The target is a VRR-NUC domain-containing protein from Phycicoccus endophyticus, possibly just one domain of it. Its binding site combines strands, helices and their connecting loops, and the binder is a 74-residue miniprotein.

Target sequence: MAQTLRCLTYHTHDSRRSNPGSPDLVIAGRRGVLYRELKTATGRLSRAQDEWLSTLVLAGANAAVWRPEDWPVRIHREIRAVS

Starting binder: MESKIEKAAESLVKGLLTLGLYTPKKKQLIFRLRDDEGELVIILNIPENVEAEIEEDENGNLTADLEEIEEEEQ

Predicted starting complex, target first:
Amino acid sequence: MAQTLRCLTYHTHDSRRSNPGSPDLVIAGRRGVLYRELKTATGRLSRAQDEWLSTLVLAGANAAVWRPEDWPVRIHREIRAVS
Amino acid sequence: MESKIEKAAESLVKGLLTLGLYTPKKKQLIFRLRDDEGELVIILNIPENVEAEIEEDENGNLTADLEEIEEEEQ
Repeated sequence: MAQTLRCLTYHTHDSRRSNPGSPDLVIAGRRGVLYRELKTATGRLSRAQDEWLSTLVLAGANAAVWRPEDWPVRIHREIRAVS
Repeated sequence: MESKIEKAAESLVKGLLTLGLYTPKKKQLIFRLRDDEGELVIILNIPENVEAEIEEDENGNLTADLEEIEEEEQ
């Protein structure tokens, strides 16, 4: 009968310790973890962002960029792959 | 078949893409979405002037609400 759906939120704040180019979004599910930078359709990666993503990819992480054109198909597929 | 937590995560991503905000000051929010079928942990590094919440509607669907807080300040 009842659906056990929970959403817990935690807030952290450390503006002095922001790493330039760190990913905007991390999604961790049962089957894996996505690291994603979000950009507008024409937005460019800064050098720091590009270096950060490249470092993650070289380490074997699932790191990439999502843009509005990736909605909904690519984004759905990639979230499902880790959930 | 797409679960409610997958739809919630997609709704959050859609909101983030729509805002398209750029700022050097960021904060971190963590959402833990959990149901009988799975769990997604979503970590956001978003501008400090953005608020994000995940809400349940009358039909039990989860949607993300994102809002830019205007701080025209001295």

The binder's first two strands pair with target strands at R6 to T12 and D24 to A28, while its helix lies against target L38, W66, W71 and I79. Every structure and outcome here is a computed prediction, unconfirmed by experiment. Each step mutates the binder and is compared with the parent sequence, the best design so far.

Problem 1. What happens on mutating E to K at position 2, in the binder's opening loop?

Solution. Predicted binding is about the same, so the parent sequence stays. Both side chains rest against target H76. Lysine adds a hydrogen bond to it, but binder M1 loses its backbone hydrogen bond to target R80, and these changes may offset each other.

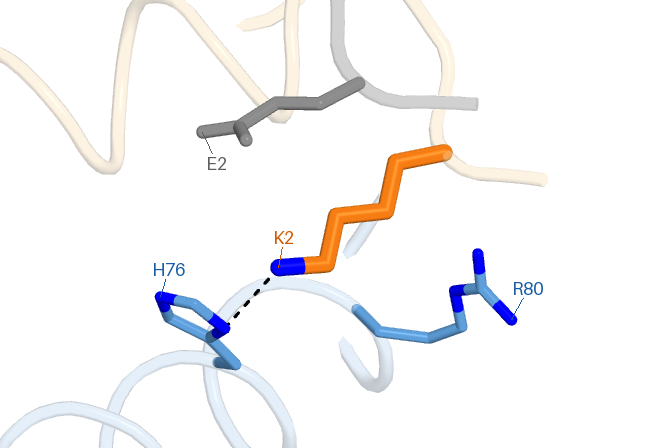
E to K at position 2 beside target H76 and R80, with the old side chain gray, the new one orange and target residues blue. In every panel, a dashed line is a polar contact in that particular model; the text goes by what most predictions agree on, which may be fewer bonds.

Problem 2. How does the binder fare with K to A at position 14, in the helix, and I to Y at position 42, in the second strand?

Solution. It is predicted to bind far worse, and both mutations are dropped. K14 lies against target W71 and I42 against target I27, whereas the mutant cannot be placed reliably on the target. Alanine may leave the tryptophan uncovered, or tyrosine may crowd the strand pairing; this step cannot distinguish the two.

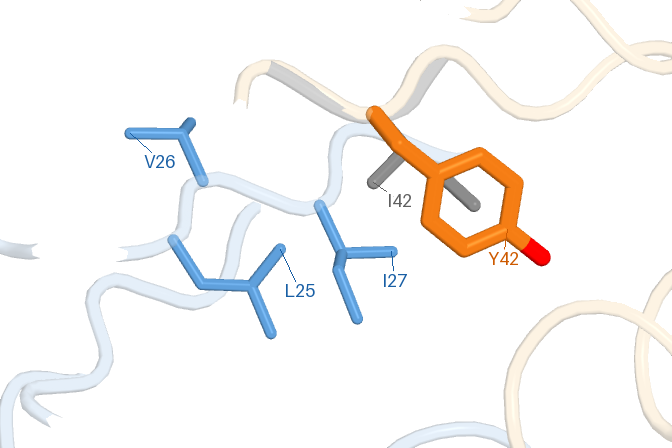
I to Y at position 42, with target L25, V26 and I27.

Problem 3. What does D to T at position 65, in the fourth strand, do?

Solution. The mutant scores above the parent sequence and replaces it. Neither residue keeps a contact with the target. Elsewhere, binder K25 takes over from K26 in the salt bridge to target D24, and contacts with target T9 and R30 disappear. None of this clearly explains the gain, though threonine generally suits strands better than aspartate and may steady the fold.

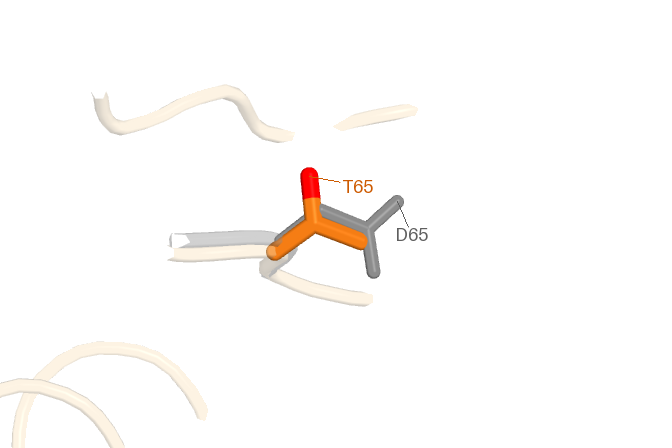
D to T at position 65, with the old binder laid onto the new pose and no target residue close enough to draw.

Problem 4. What is the effect of F to R at position 31, in the first strand?

Solution. This design is expected to be a weaker binder and is set aside. Neither side chain touches the target consistently here, and the salt bridge to target D24 moves back to binder K26. The contacts leave the loss unexplained; perhaps the aromatic ring supports the binder's own packing.

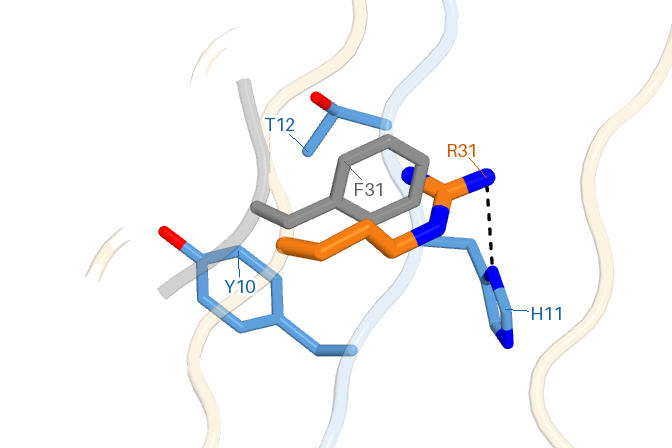
F to R at position 31, with target Y10, H11 and T12.

Problem 5. What follows from E to A at position 10, in the helix?

Solution. Binding is predicted to be better, and A10 joins T65 in the parent sequence. Glutamate lies against target W71 and H76 and hydrogen-bonds to the histidine. Alanine still touches both, while binder E2 now bonds to H76 and binder E6 reaches target I79. A small, helix-favoring side chain probably fits this aromatic patch more comfortably than a charged one.

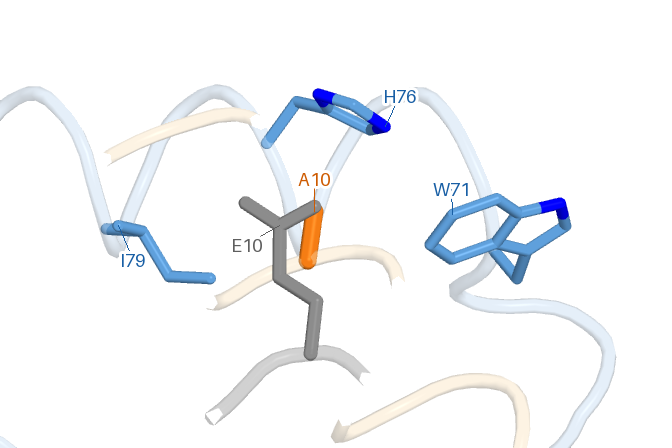
E to A at position 10, with target W71, H76 and I79.

Problem 6. How does L to W at position 21, in the loop after the helix, compare?

Solution. It scores below the parent sequence and is discarded. Leucine nestles against target L38 and T40, but tryptophan only grazes target D24 and L38. The large, rigid ring seems unable to settle where leucine fits.

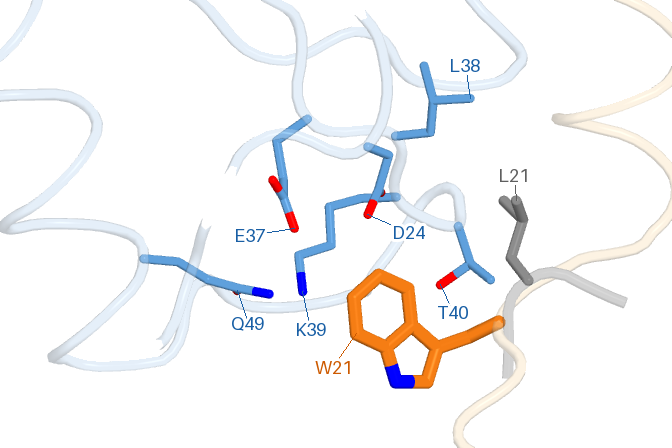
L to W at position 21, with target D24, L38, T40 and their neighbors.

Problem 7. What about L to F at position 17, in the helix, with Y to H at position 22, in the following loop?

Solution. Predicted binding hardly moves, and neither mutation is kept. Phenylalanine retains leucine's contacts with target L38, R67 and P68 and extends to W66 and I75. Histidine gives up tyrosine's contact with target T40. A gain may be cancelling a loss, or both mutations may be neutral.

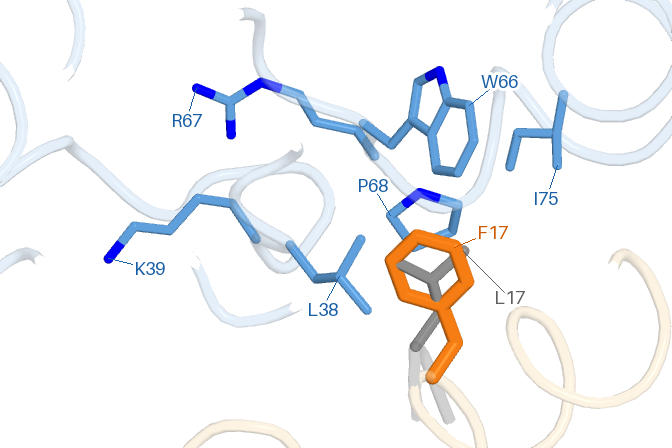
L to F at position 17, with target residues including L38, W66, R67, P68 and I75.

Problem 8. How does the design respond to I to R at position 30, in the first strand?

Solution. It scores level with the parent sequence, which stays. Isoleucine only brushes target T9 and Y10 in this comparison, while arginine lies against Y10 and makes a backbone hydrogen bond with it. Such a bond needs no particular side chain, which may explain the tolerance.

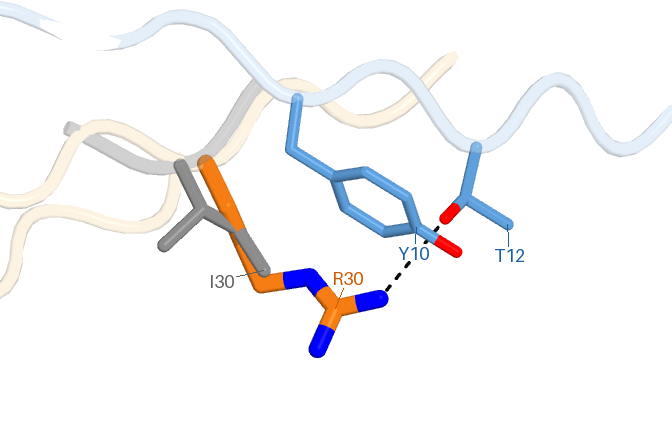
I to R at position 30, with target Y10 and T12.

Problem 9. With A10 in place, what does F to R at position 31 do?

Solution. The mutant is again predicted to bind worse and is dropped. This time phenylalanine rests on target T9, and arginine makes no lasting contact. Since step 4 shows a loss without that contact, T9 is unlikely to be the whole explanation.

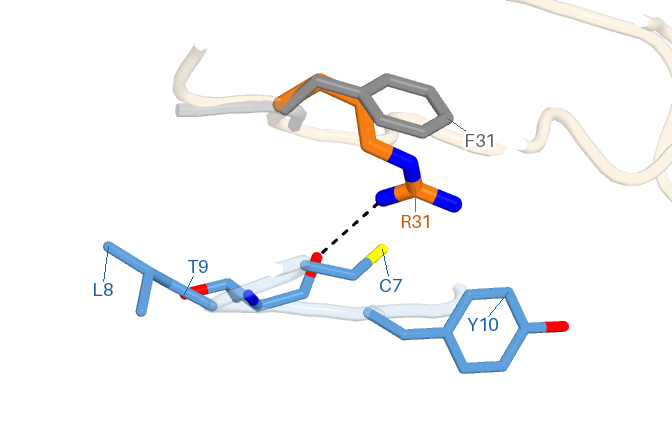
F to R at position 31, with target C7 through Y10.

Problem 10. What comes of L to N at position 29, also in the first strand?

Solution. The design scores far below the parent sequence and is not kept. Both residues only skim target Y10 and H11. Backbone bonds to target L8 and Y10 appear nearby, and binder K26 replaces K25 at target D24, so the contacts hardly account for such a drop. Asparagine is polar and a poor strand former, and may undermine packing that leucine supports.

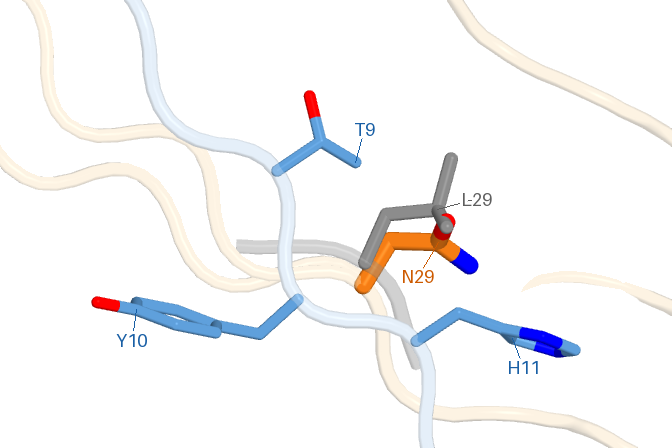
L to N at position 29, with target T9, Y10 and H11.

Problem 11. What is the result of E to D at position 48, in a loop, and E to A at position 51, in the third strand?

Solution. No real change in binding is predicted, and the parent sequence stands. Neither position holds on to the target before or after, which may be why. Backbone bonds to target L8 and Y10 and a contact from binder I54 to target C7 appear without evident benefit.

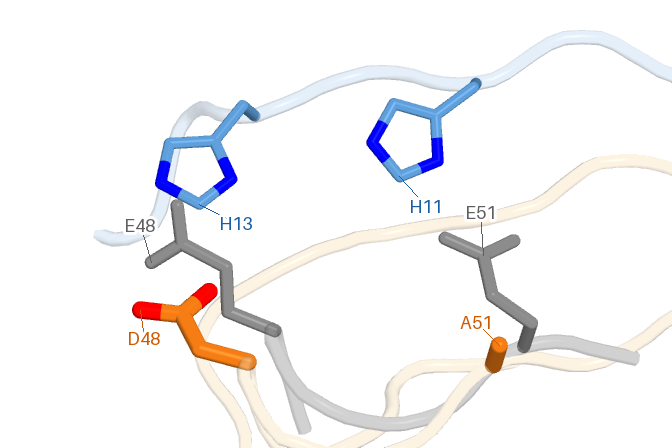
E to D at position 48 and E to A at position 51, with target H11 and H13.

Problem 12. How do M to S at position 1, at the chain's start, and L to M at position 16, in the helix, perform together?

Solution. The mutant is expected to be a stronger binder, and both mutations enter the parent sequence. Serine keeps the backbone hydrogen bond to target R80, and methionine, like leucine, sits against target L38. Binder I30 and R32 gain backbone bonds to target Y10 and L8, but those also appear in step 11 without helping. Flexible methionine may adapt better to the hydrophobic surface, although neither mutation can be credited alone.

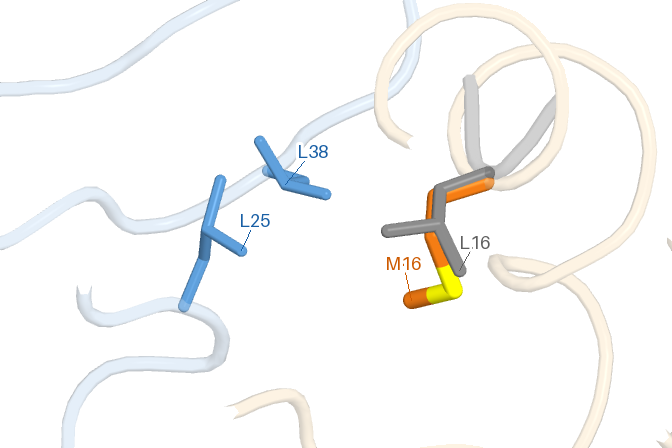
L to M at position 16, with target L25 and L38.

Problem 13. What does I to V at position 54, in the third strand, change?

Solution. The two designs score alike, so I54 remains. Valine touches target C7 where isoleucine has no stable contact, and binder E6 forms a salt bridge with target R80. Both residues are branched and hydrophobic, and they appear interchangeable here.

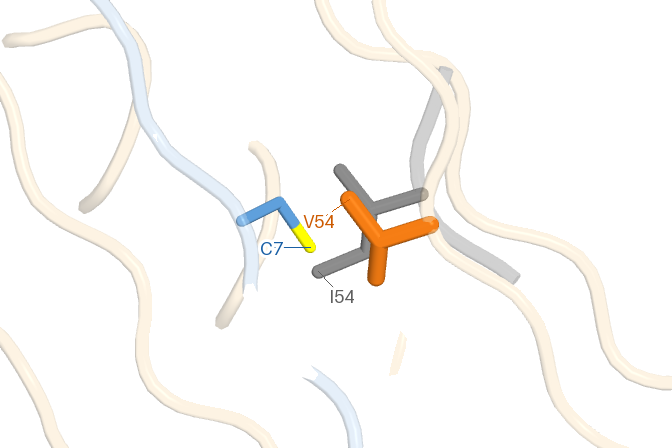
I to V at position 54, with target C7.

Problem 14. What happens with E to L at position 2 and L to V at position 29?

Solution. The pair is predicted to bind worse and is left behind. L2 lies against target H76 and R80 but cannot make glutamate's hydrogen bond to H76. V29 only grazes target Y10 and H11, whereas leucine sits against H11 in this comparison. Among other shifts, binder A10 loses target H76 and binder L21 loses target L38. Either mutation could be responsible, though step 10 also points to a preference for leucine at 29.

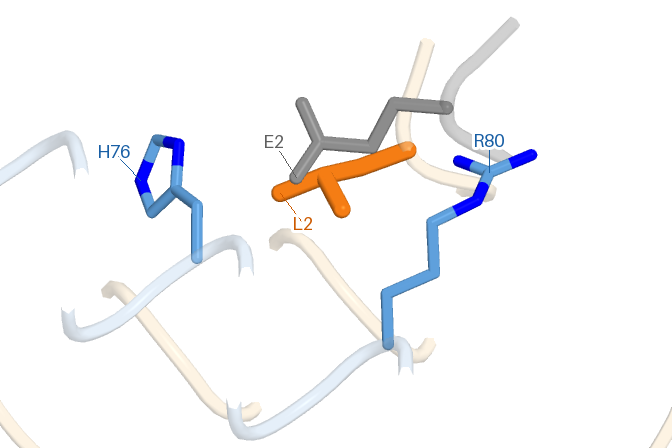
E to L at position 2, with target H76 and R80.

Problem 15. What about F to R at position 31 together with I to V at position 42?

Solution. This design is expected to be a far weaker binder, and the parent sequence is retained. Position 31 only brushes the target strand around T9 with either residue, and valine keeps isoleucine's contact with target I27. Binder L21 lets go of target L38, and binder K25 of target D24. The shorter valine may fill the space beside I27 less well, compounding the cost of arginine.

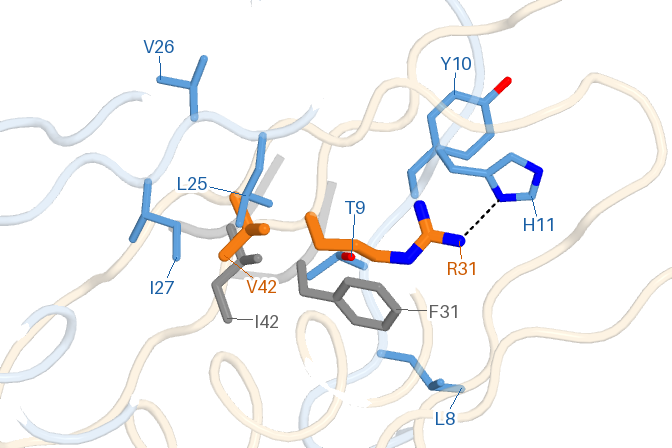
I to V at position 42 and F to R at position 31, with target L8 through H11 and L25 through I27.

Problem 16. How does the binder fare with T to A at position 18, in the helix, and L to M at position 44, in the second strand?

Solution. It scores below the parent sequence, so neither mutation carries forward. Position 18 makes no consistent target contact either way. Methionine settles against target L25, which leucine only skims, and binder V13 and M16 gain contacts with target L25 and D24 respectively. The D24 salt bridge passes from binder K25 to K26. These shifts do not explain the loss or assign it to either mutation.

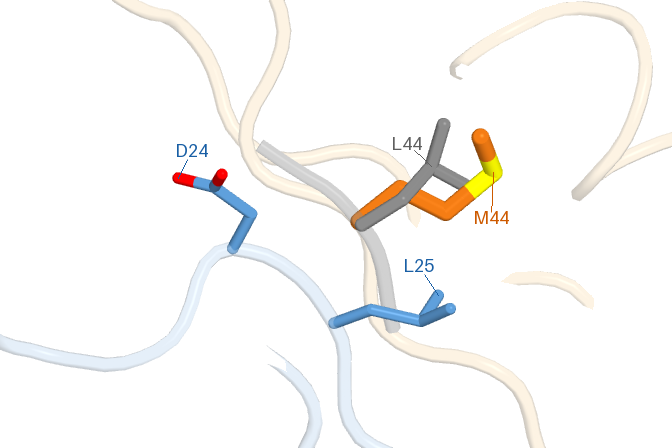
L to M at position 44, with target D24 and L25.

Problem 17. With S1 and M16 in place, what does F to R at position 31 do alone?

Solution. Predicted binding is worse, and F31 stays. Both side chains lightly touch target C7, L8 and T9, with arginine also grazing Y10. Binder K25 loses its salt bridge to target D24, while binder E6 gains one to target R80. The recurring penalty suggests that phenylalanine has a structural role. Because the drop is smaller than in step 15, valine at 42 probably contributes to that larger loss.

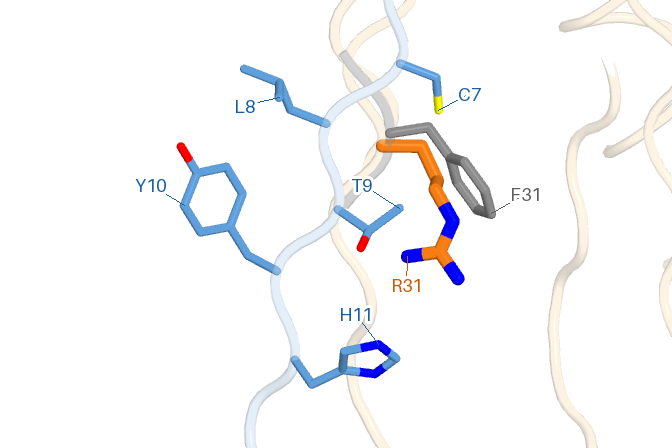
F to R at position 31, with target C7 through H11.

The best design comes from step 12 and carries M to S at position 1, E to A at position 10, L to M at position 16 and D to T at position 65. It is predicted to bind far better than the starting binder, with a confidently modelled interface.

Final binder: SESKIEKAAASLVKGMLTLGLYTPKKKQLIFRLRDDEGELVIILNIPENVEAEIEEDENGNLTATLEEIEEEEQ

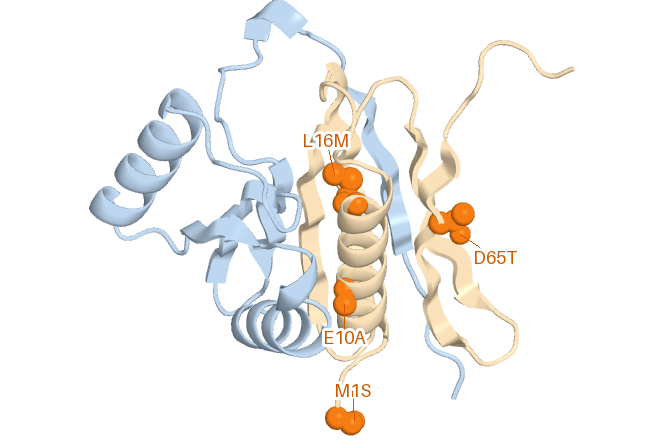
The final complex, with the target pale blue, the binder pale orange and side chains that differ from the start as orange spheres.

For this target, the predictions favor backbone pairing along two strands: binder positions 28, 30, 32 and 34 with target T12, Y10, L8 and R6, and binder positions 41, 43 and 45 with target A28, V26 and D24. They favor hydrophobic side chains within those strands, notably L29, F31 and I42, while position 30 tolerates arginine.

On the helix, they favor small alanine at position 10 against target W71 and H76, with nonpolar binder A9, V13, M16 and L17 covering the surface formed by target I79, I75, W66, L38 and P68. Binder L21 extends this to target L38 and T40. At the edges, the favored design places K14 against target W71, a hydrogen-bonding residue at position 2 beside target H76, and lysine near target D24. Away from the interface, threonine is preferred to aspartate at position 65.

The predictions argue against tryptophan at 21, asparagine at 29, arginine at 31 and, less certainly, replacing I42. They also show that extra contacts alone are a poor guide to a better design.